# What does this thioesterase surface ask of a binder?

The target is an acyl-CoA thioesterase from Betaproteobacteria, possibly one domain of it, from an enzyme family that splits acyl-CoA into coenzyme A and a free fatty acid.

Target sequence: MIDEPPWKHSPLPPFELIRQVAPTDIDELGHVNNVVYLAWVQDVAVAHWNSLTSPTLRETLLWVALRHEIDYKAEAVLGDSVIAVTWTGAARGLRYARHTQILRQRDRGLLAEAVTDYCPVNAQSRKPMRLPNDIAAYFRKD

The binder is a 71-residue miniprotein, and this is where it begins.

Starting binder sequence: RIEVIETDGDARPLSAEVFERDGYLYADASVEDRRGEVEHNRQPLRRQADDEYTFVVPARDGDTVEFRYRR

Backbone model:
């Protein structure tokens, strides 16, 4: 099969964040703790959102993670850098999917992949809210 | 040619390079926040005109630097 990127149907091209493995990321077995992969998933999502939006919008529109699904494929160690690659997925009601892959920088080996379901929340009312049309367009329609 | 056109808050630009991959233009960029933390990302450029593109690079604290690239 011809390699098609997993973000083929996303309305936005992928965003990438580079992270170096820190000593505090390492567990007693000498590998990156699995919880750190989740932190990287959150980090790249925040960076992508910040690259697209104004501070004023971010004061009103917040995202709550409803569910993370993470598959761990391979280990990283001190001395590695990783690339977190993220792209937006499908919208279904008030649930918005974001996909992330964590790659080892030196060989682009897949370390982990994740899908996160987010719900938009108004920061003032603390209730779920509908997205403005220009923001909703960042996600794939059902 | 890359230039900074807007800085939001205390973000400081450190580096930016534009490259082409598979017919798309990307920026590989780093910025520093007010605490000295460096954020390094790679993102697509946004076309403004035939030879003019922009991209917004977030620092770790969420402050941003907007760049313009002209071919």

Where does the binder sit? Its main contact is strand 4, residues 39 to 44, which lies along the target strand running from Phe15 to Arg19. The backbones of binder His40 and Arg42 hydrogen-bond with those of target Ile18 and Glu16. Further along, binder Val56 and Pro58 meet a target helix around Ala47, Asn50 and Ser51. The target site mixes greasy residues (Phe15, Leu17, Ile18, Pro13, Pro14) with charged ones (Glu16, Arg19, Arg58, Arg108).

Every structure and every outcome here is a prediction model's opinion of the interface; none was measured in a laboratory. Each round edits the current lead, which at first is the starting design.

## Round 1: E6D/H40V

What if Glu6 is shortened to aspartate while His40 becomes valine? Glu6, on strand 1, has no steady contact with the target. His40 pairs backbone to backbone with target Ile18 and rests against it.

The pair is much less likely to bind, by the model, so the lead stays. Yet Val40 keeps both contacts with Ile18, and Asp6 still touches nothing. The contacts don't explain the drop, and neither edit can be blamed alone.

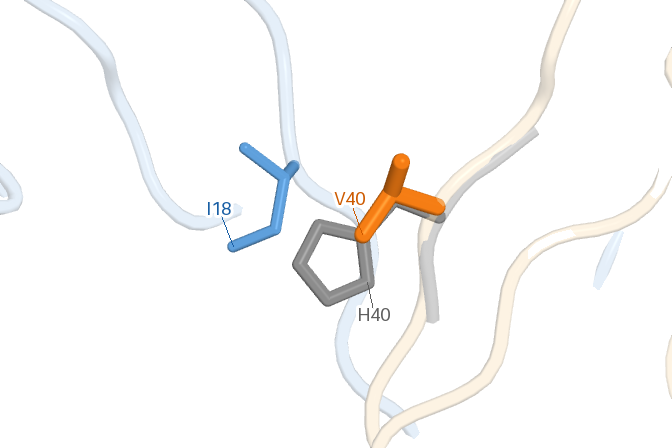
Close-up of H40V beside target Ile18, with the old side chain gray, the new one orange and the target's residues blue. Throughout, dashed lines are the polar contacts of just the one model drawn; the description keeps to bonds found in a majority of the models.

## Round 2: E39R/H40N

Can strand 4 take an arginine at 39 and an asparagine at 40? In the lead, Glu39 lies against target Leu17 and forms a salt bridge with target Arg19, while His40 holds its place on Ile18.

The edited design ranks far lower and is set aside. The model no longer places it reliably, so there are no new contacts to read. One likely factor is charge: Arg39 would face Arg19 with like charge where there was attraction. H40N came along, so its share is unknown.

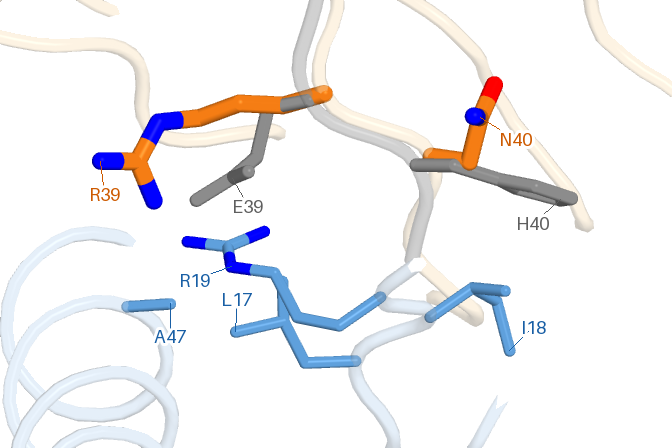
Close-up of E39R and H40N, laid onto the earlier design's pose, with target Leu17, Ile18, Arg19 and Ala47.

## Round 3: V56A

How much does the side chain at 56 matter? Val56, on strand 6, sits against target Ser51, and here it is trimmed to alanine.

Predicted affinity falls, plainly though not drastically, and the lead is unchanged. Ala56 only grazes Ser51. The likely reason is size: the smaller side chain fills less of the space.

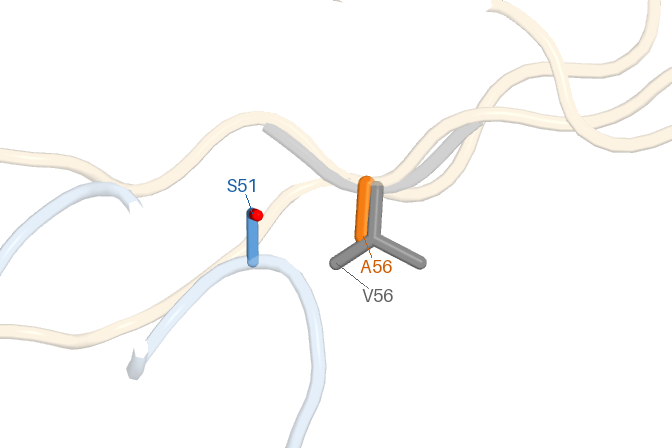
Close-up of V56A beside target Ser51.

## Round 4: Q43V

Does a polar side chain belong next to an aromatic ring? Gln43, on strand 4, rests on target Phe15, and valine takes its place.

The modelled interface improves, and Q43V joins the current lead. Val43 still rests on Phe15, probably in better company, since both side chains are nonpolar. Nearby, the side chain of binder Tyr26 gains a hydrogen bond to the backbone of target Pro14, and binder Pro44 now reaches Phe15. In exchange, Asn41 loses target Leu17 and Pro58 loses target Asn50.

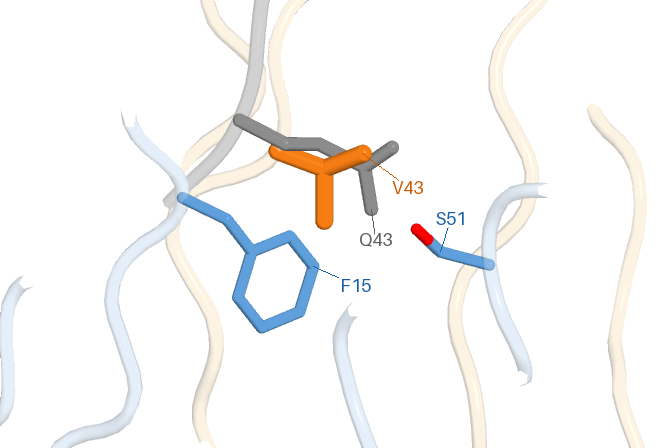
Close-up of Q43V with target Phe15 and Ser51.

## Round 5: R21Y/Y26H

What do Arg21 and Tyr26 contribute? In the new lead, Arg21 on strand 2 forms a salt bridge with target Glu16, though it also lies near the like-charged Arg108. Tyr26 on strand 3 bonds to the backbone of Pro14. They become tyrosine and histidine.

This version is predicted to bind far more weakly, and the lead stands. The model finds no dependable placement for it. Tyr21 cannot replace the positive charge facing Glu16, which may be part of the cause, but the two edits are not separated.

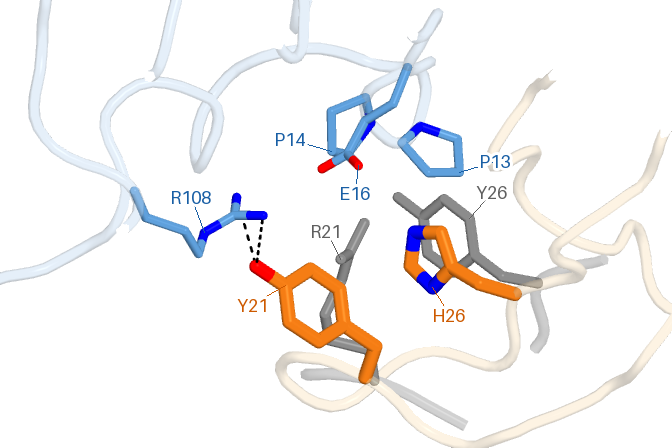
Close-up of R21Y and Y26H with target Pro13, Pro14, Glu16 and Arg108.

## Round 6: R21F/R46M

What if two arginines give way to uncharged side chains? Arg21 has its salt bridge with Glu16. Arg46, on strand 5, makes only light contact with target Ser51, Leu52 and Tyr138. The replacements are phenylalanine and methionine.

The modelled interface deteriorates badly, so nothing is carried forward. Neither new residue has a steady contact, and binder Arg42 loses its touch on Ile18. Losing two positive charges, one of them paired with Glu16, is a plausible reason; how the blame divides is unclear.

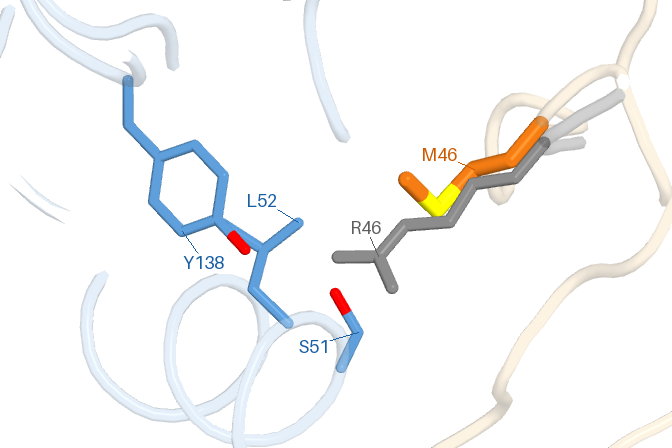
Close-up of R46M with target Ser51, Leu52 and Tyr138.

## Round 7: P44F/T64L

Would larger, greasier side chains help at the rim? Pro44 sits on target Pro13 and Phe15, and Thr64, on strand 7, just brushes Asn50. They become phenylalanine and leucine.

By the model, binding becomes much less likely, and the lead remains. No trustworthy pose emerges. Phe44 is much bulkier than proline and may not fit, but T64L could share the fault.

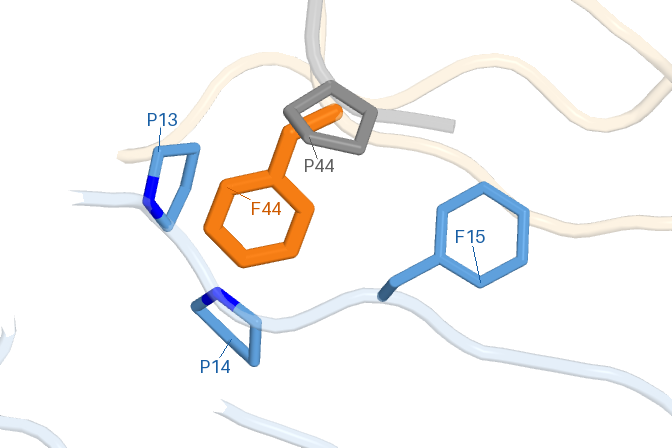
Close-up of P44F with target Pro13, Pro14 and Phe15.

## Round 8: V56T

If size is kept, does polarity matter at 56? Threonine is close to valine in size but carries a hydroxyl group. The valine it replaces rests on Ser51.

Thr56 ranks lower, a plain step down, and valine stays in the lead. The contact with Ser51 survives, so lost contact is not the answer. The added polarity probably suits this spot less well.

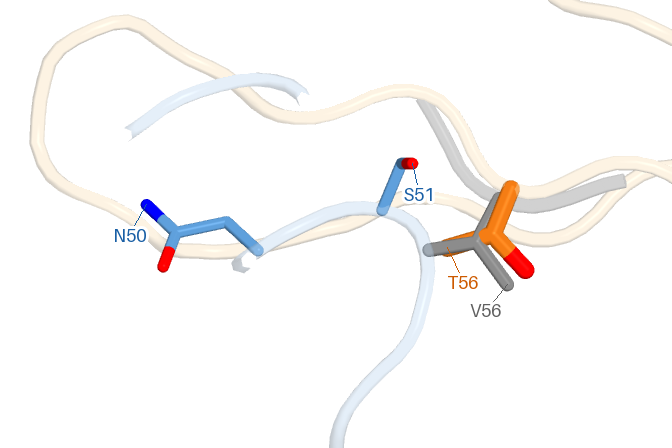
Close-up of V56T with target Asn50 and Ser51.

## Round 9: D8S

Does the charge on Asp8 do anything? This strand 1 residue lies at the margin, with a faint contact to target Pro55, and serine removes its charge.

Predicted affinity hardly moves, and the lead keeps Asp8. Ser8 has the same faint contact, which fits a position with little say in binding.

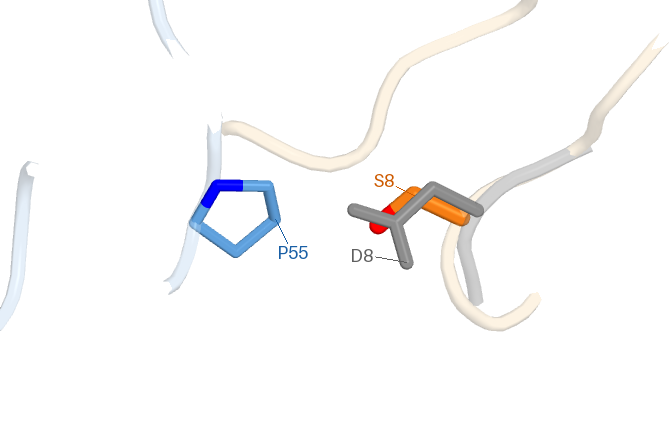
Close-up of D8S beside target Pro55.

## Round 10: H40S

What does serine do at 40 when nothing else changes? His40 still pairs with the backbone of Ile18 and rests on its side chain.

The edit is predicted to bind much more weakly, and it is not kept. Ser40 preserves both contacts with Ile18. The losses are elsewhere: Tyr26 drops its bond to Pro14, and Arg42 drops its salt bridge with Glu16 and its contact with Ile18. Why a change at 40 should disturb them, the contacts don't say.

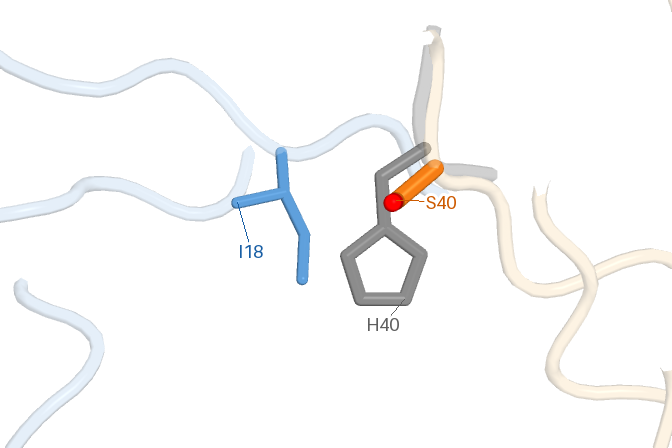
Close-up of H40S beside target Ile18.

## Round 11: R46L

Is Arg46 important, given how lightly it touches Ser51, Leu52 and Tyr138? Here leucine replaces it, alone.

The design falls far down the ranking, and the lead holds. Leu46 has no steady contact; Tyr26 loses its bond to Pro14 and Arg42 its contact with Ile18. The missing positive charge may matter, though such light contacts hardly account for so large a drop.

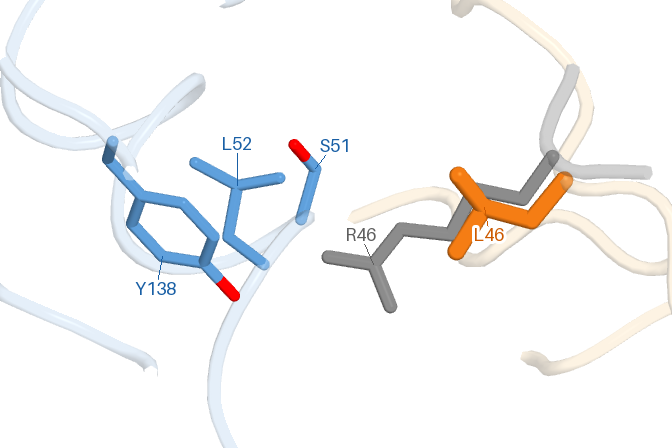
Close-up of R46L with target Ser51, Leu52 and Tyr138.

## Round 12: R21L/Y26W

Can leucine stand in for Arg21 while tryptophan stands in for Tyr26? The first gives up the salt bridge with Glu16; the second replaces the side chain bonded to the backbone of Pro14.

Binding is much less likely, in the model's view, and the lead is untouched. The pose is again unreliable. Leu21 has no charge to offer Glu16, a reasonable partial explanation, but Y26W may also contribute.

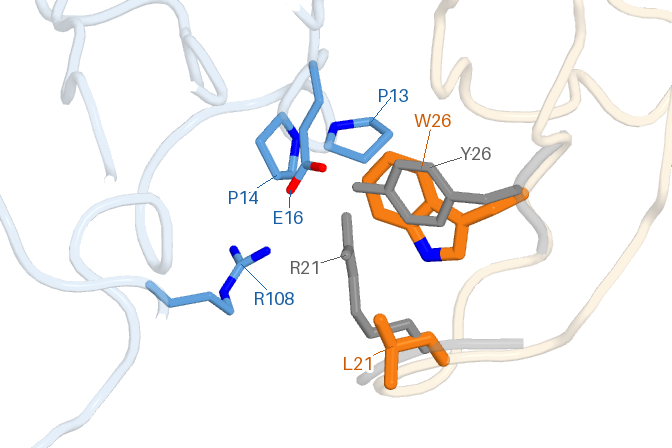
Close-up of Y26W and R21L with target Pro13, Pro14, Glu16 and Arg108.

## Round 13: T7I

Does an edit away from the target register at all? Thr7, on strand 1, has no steady contact, and isoleucine replaces it.

The predicted affinity is about level, so the lead stays as it is. Ile7 touches nothing on the target either, which fits the flat result.

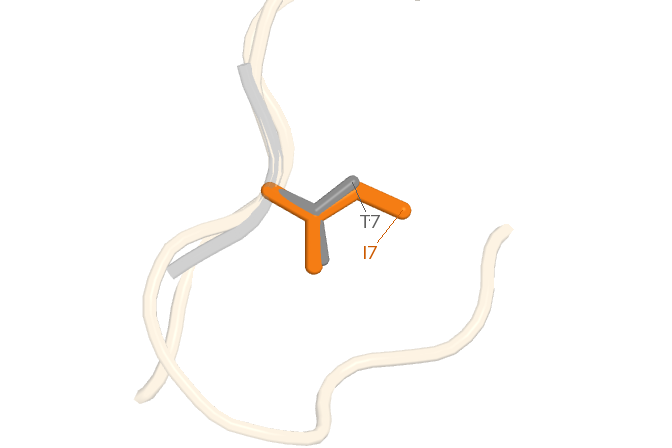
Close-up of T7I, with no target residue close enough to be drawn.

## Round 14: D8S/G62R

What if a long, charged side chain replaces glycine at 62? Gly62, on strand 7, uses its backbone to hydrogen-bond to target Arg58. D8S, at its faint contact with Pro55, comes along.

The modelled interface is far poorer, and neither edit is kept. Both contacts persist. Since D8S alone made little difference, suspicion falls on G62R, which probably brings bulk and a positive charge too near Arg58.

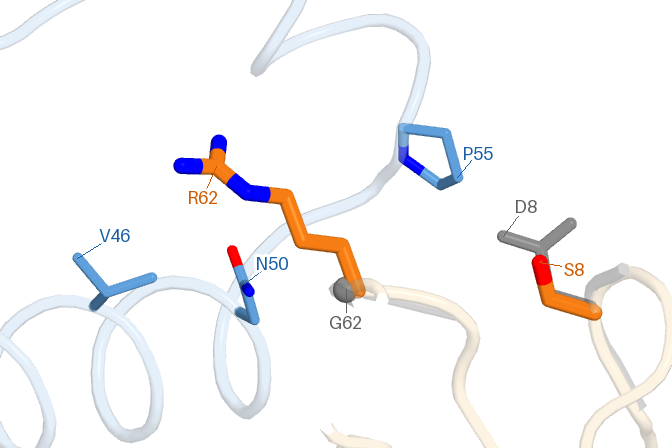
Close-up of G62R and D8S with target Val46, Asn50 and Pro55.

## Round 15: H40S/N41V

Does serine at 40 fare differently with a new neighbor? His40 keeps its contacts with Ile18, and Asn41 rests on Phe15. They become serine and valine together.

The pair ranks higher than the lead and replaces it. Ser40 holds on to Ile18, and Val41 to Phe15. Tyr26 now rests on Pro13 and Pro58 regains Asn50, while Arg21 loses its salt bridge and Tyr26 its bond to Pro14. H40S alone did badly, so the gain depends on N41V being present, probably because a nonpolar side chain suits Phe15. N41V has not been tried alone.

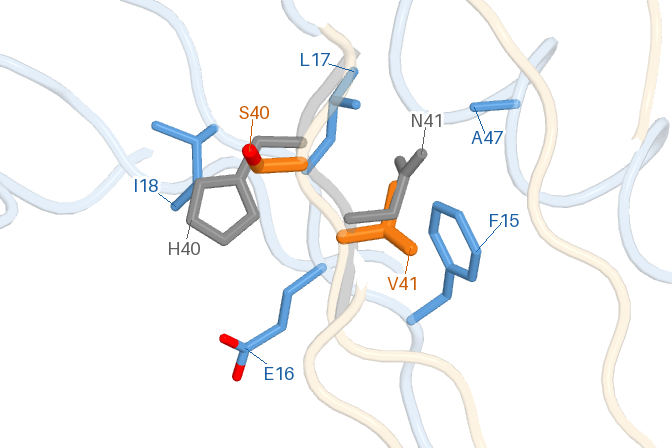
Close-up of H40S and N41V with target Phe15, Glu16, Leu17, Ile18 and Ala47.

## Round 16: R42K/R46K

Is arginine itself needed at 42 and 46, or just positive charge? Arg42 pairs with the backbone of Glu16, rests on it and lies near Arg108. Arg46 has its light contacts with Ser51, Leu52 and Tyr138. Both become lysine.

The model sees no real difference, so the lead keeps its arginines. Lys42 retains its hold on Glu16, while Lys46 has no steady contact. Arg21 regains its salt bridge, and Tyr26 trades Pro13 for its bond to Pro14. Preserved charge likely explains the tolerance.

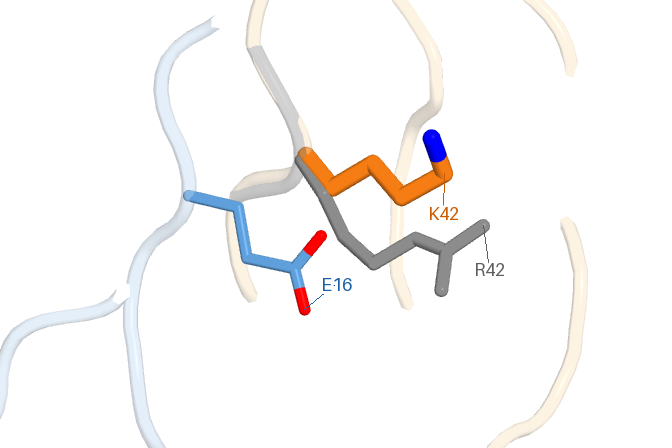
Close-up of R42K beside target Glu16.

## Which design leads, and what does this target want?

The best design overall carries Q43V, H40S and N41V, and it ranks far above the start.

Final binder sequence: RIEVIETDGDARPLSAEVFERDGYLYADASVEDRRGEVESVRVPLRRQADDEYTFVVPARDGDTVEFRYRR

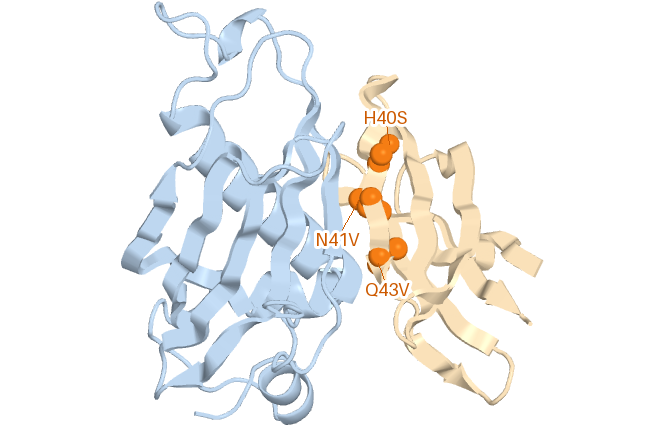
The whole final complex, with the target pale blue, the binder pale orange and the side chains that differ from the start shown as orange spheres.

Which positions carry the interface? Strand 4 does most of the work. The predictions favor valine at 43, and valine at 41 when serine is at 40, giving Phe15 nonpolar neighbors. Position 40 depends on context: serine fails alone but succeeds beside Val41. Glu39 suits Arg19, and a reversed charge there looks risky, though it was tested only alongside H40N.

What supports the strand? Position 56 wants a side chain that is both nonpolar and as large as valine, since alanine and threonine each rank lower. Positive charge is favored at 46, where leucine alone does badly and lysine, paired with R42K, is tolerated. Arg21 and Tyr26 also look worth keeping, as does Pro44, but their replacements were tried only in pairs.

What should be avoided? Most clearly, an arginine at 62, close to Arg58. Positions 7 and 8 accept change but offer little gain. Keeping the backbone pairing is not enough either: several edits preserve it and still rank far lower.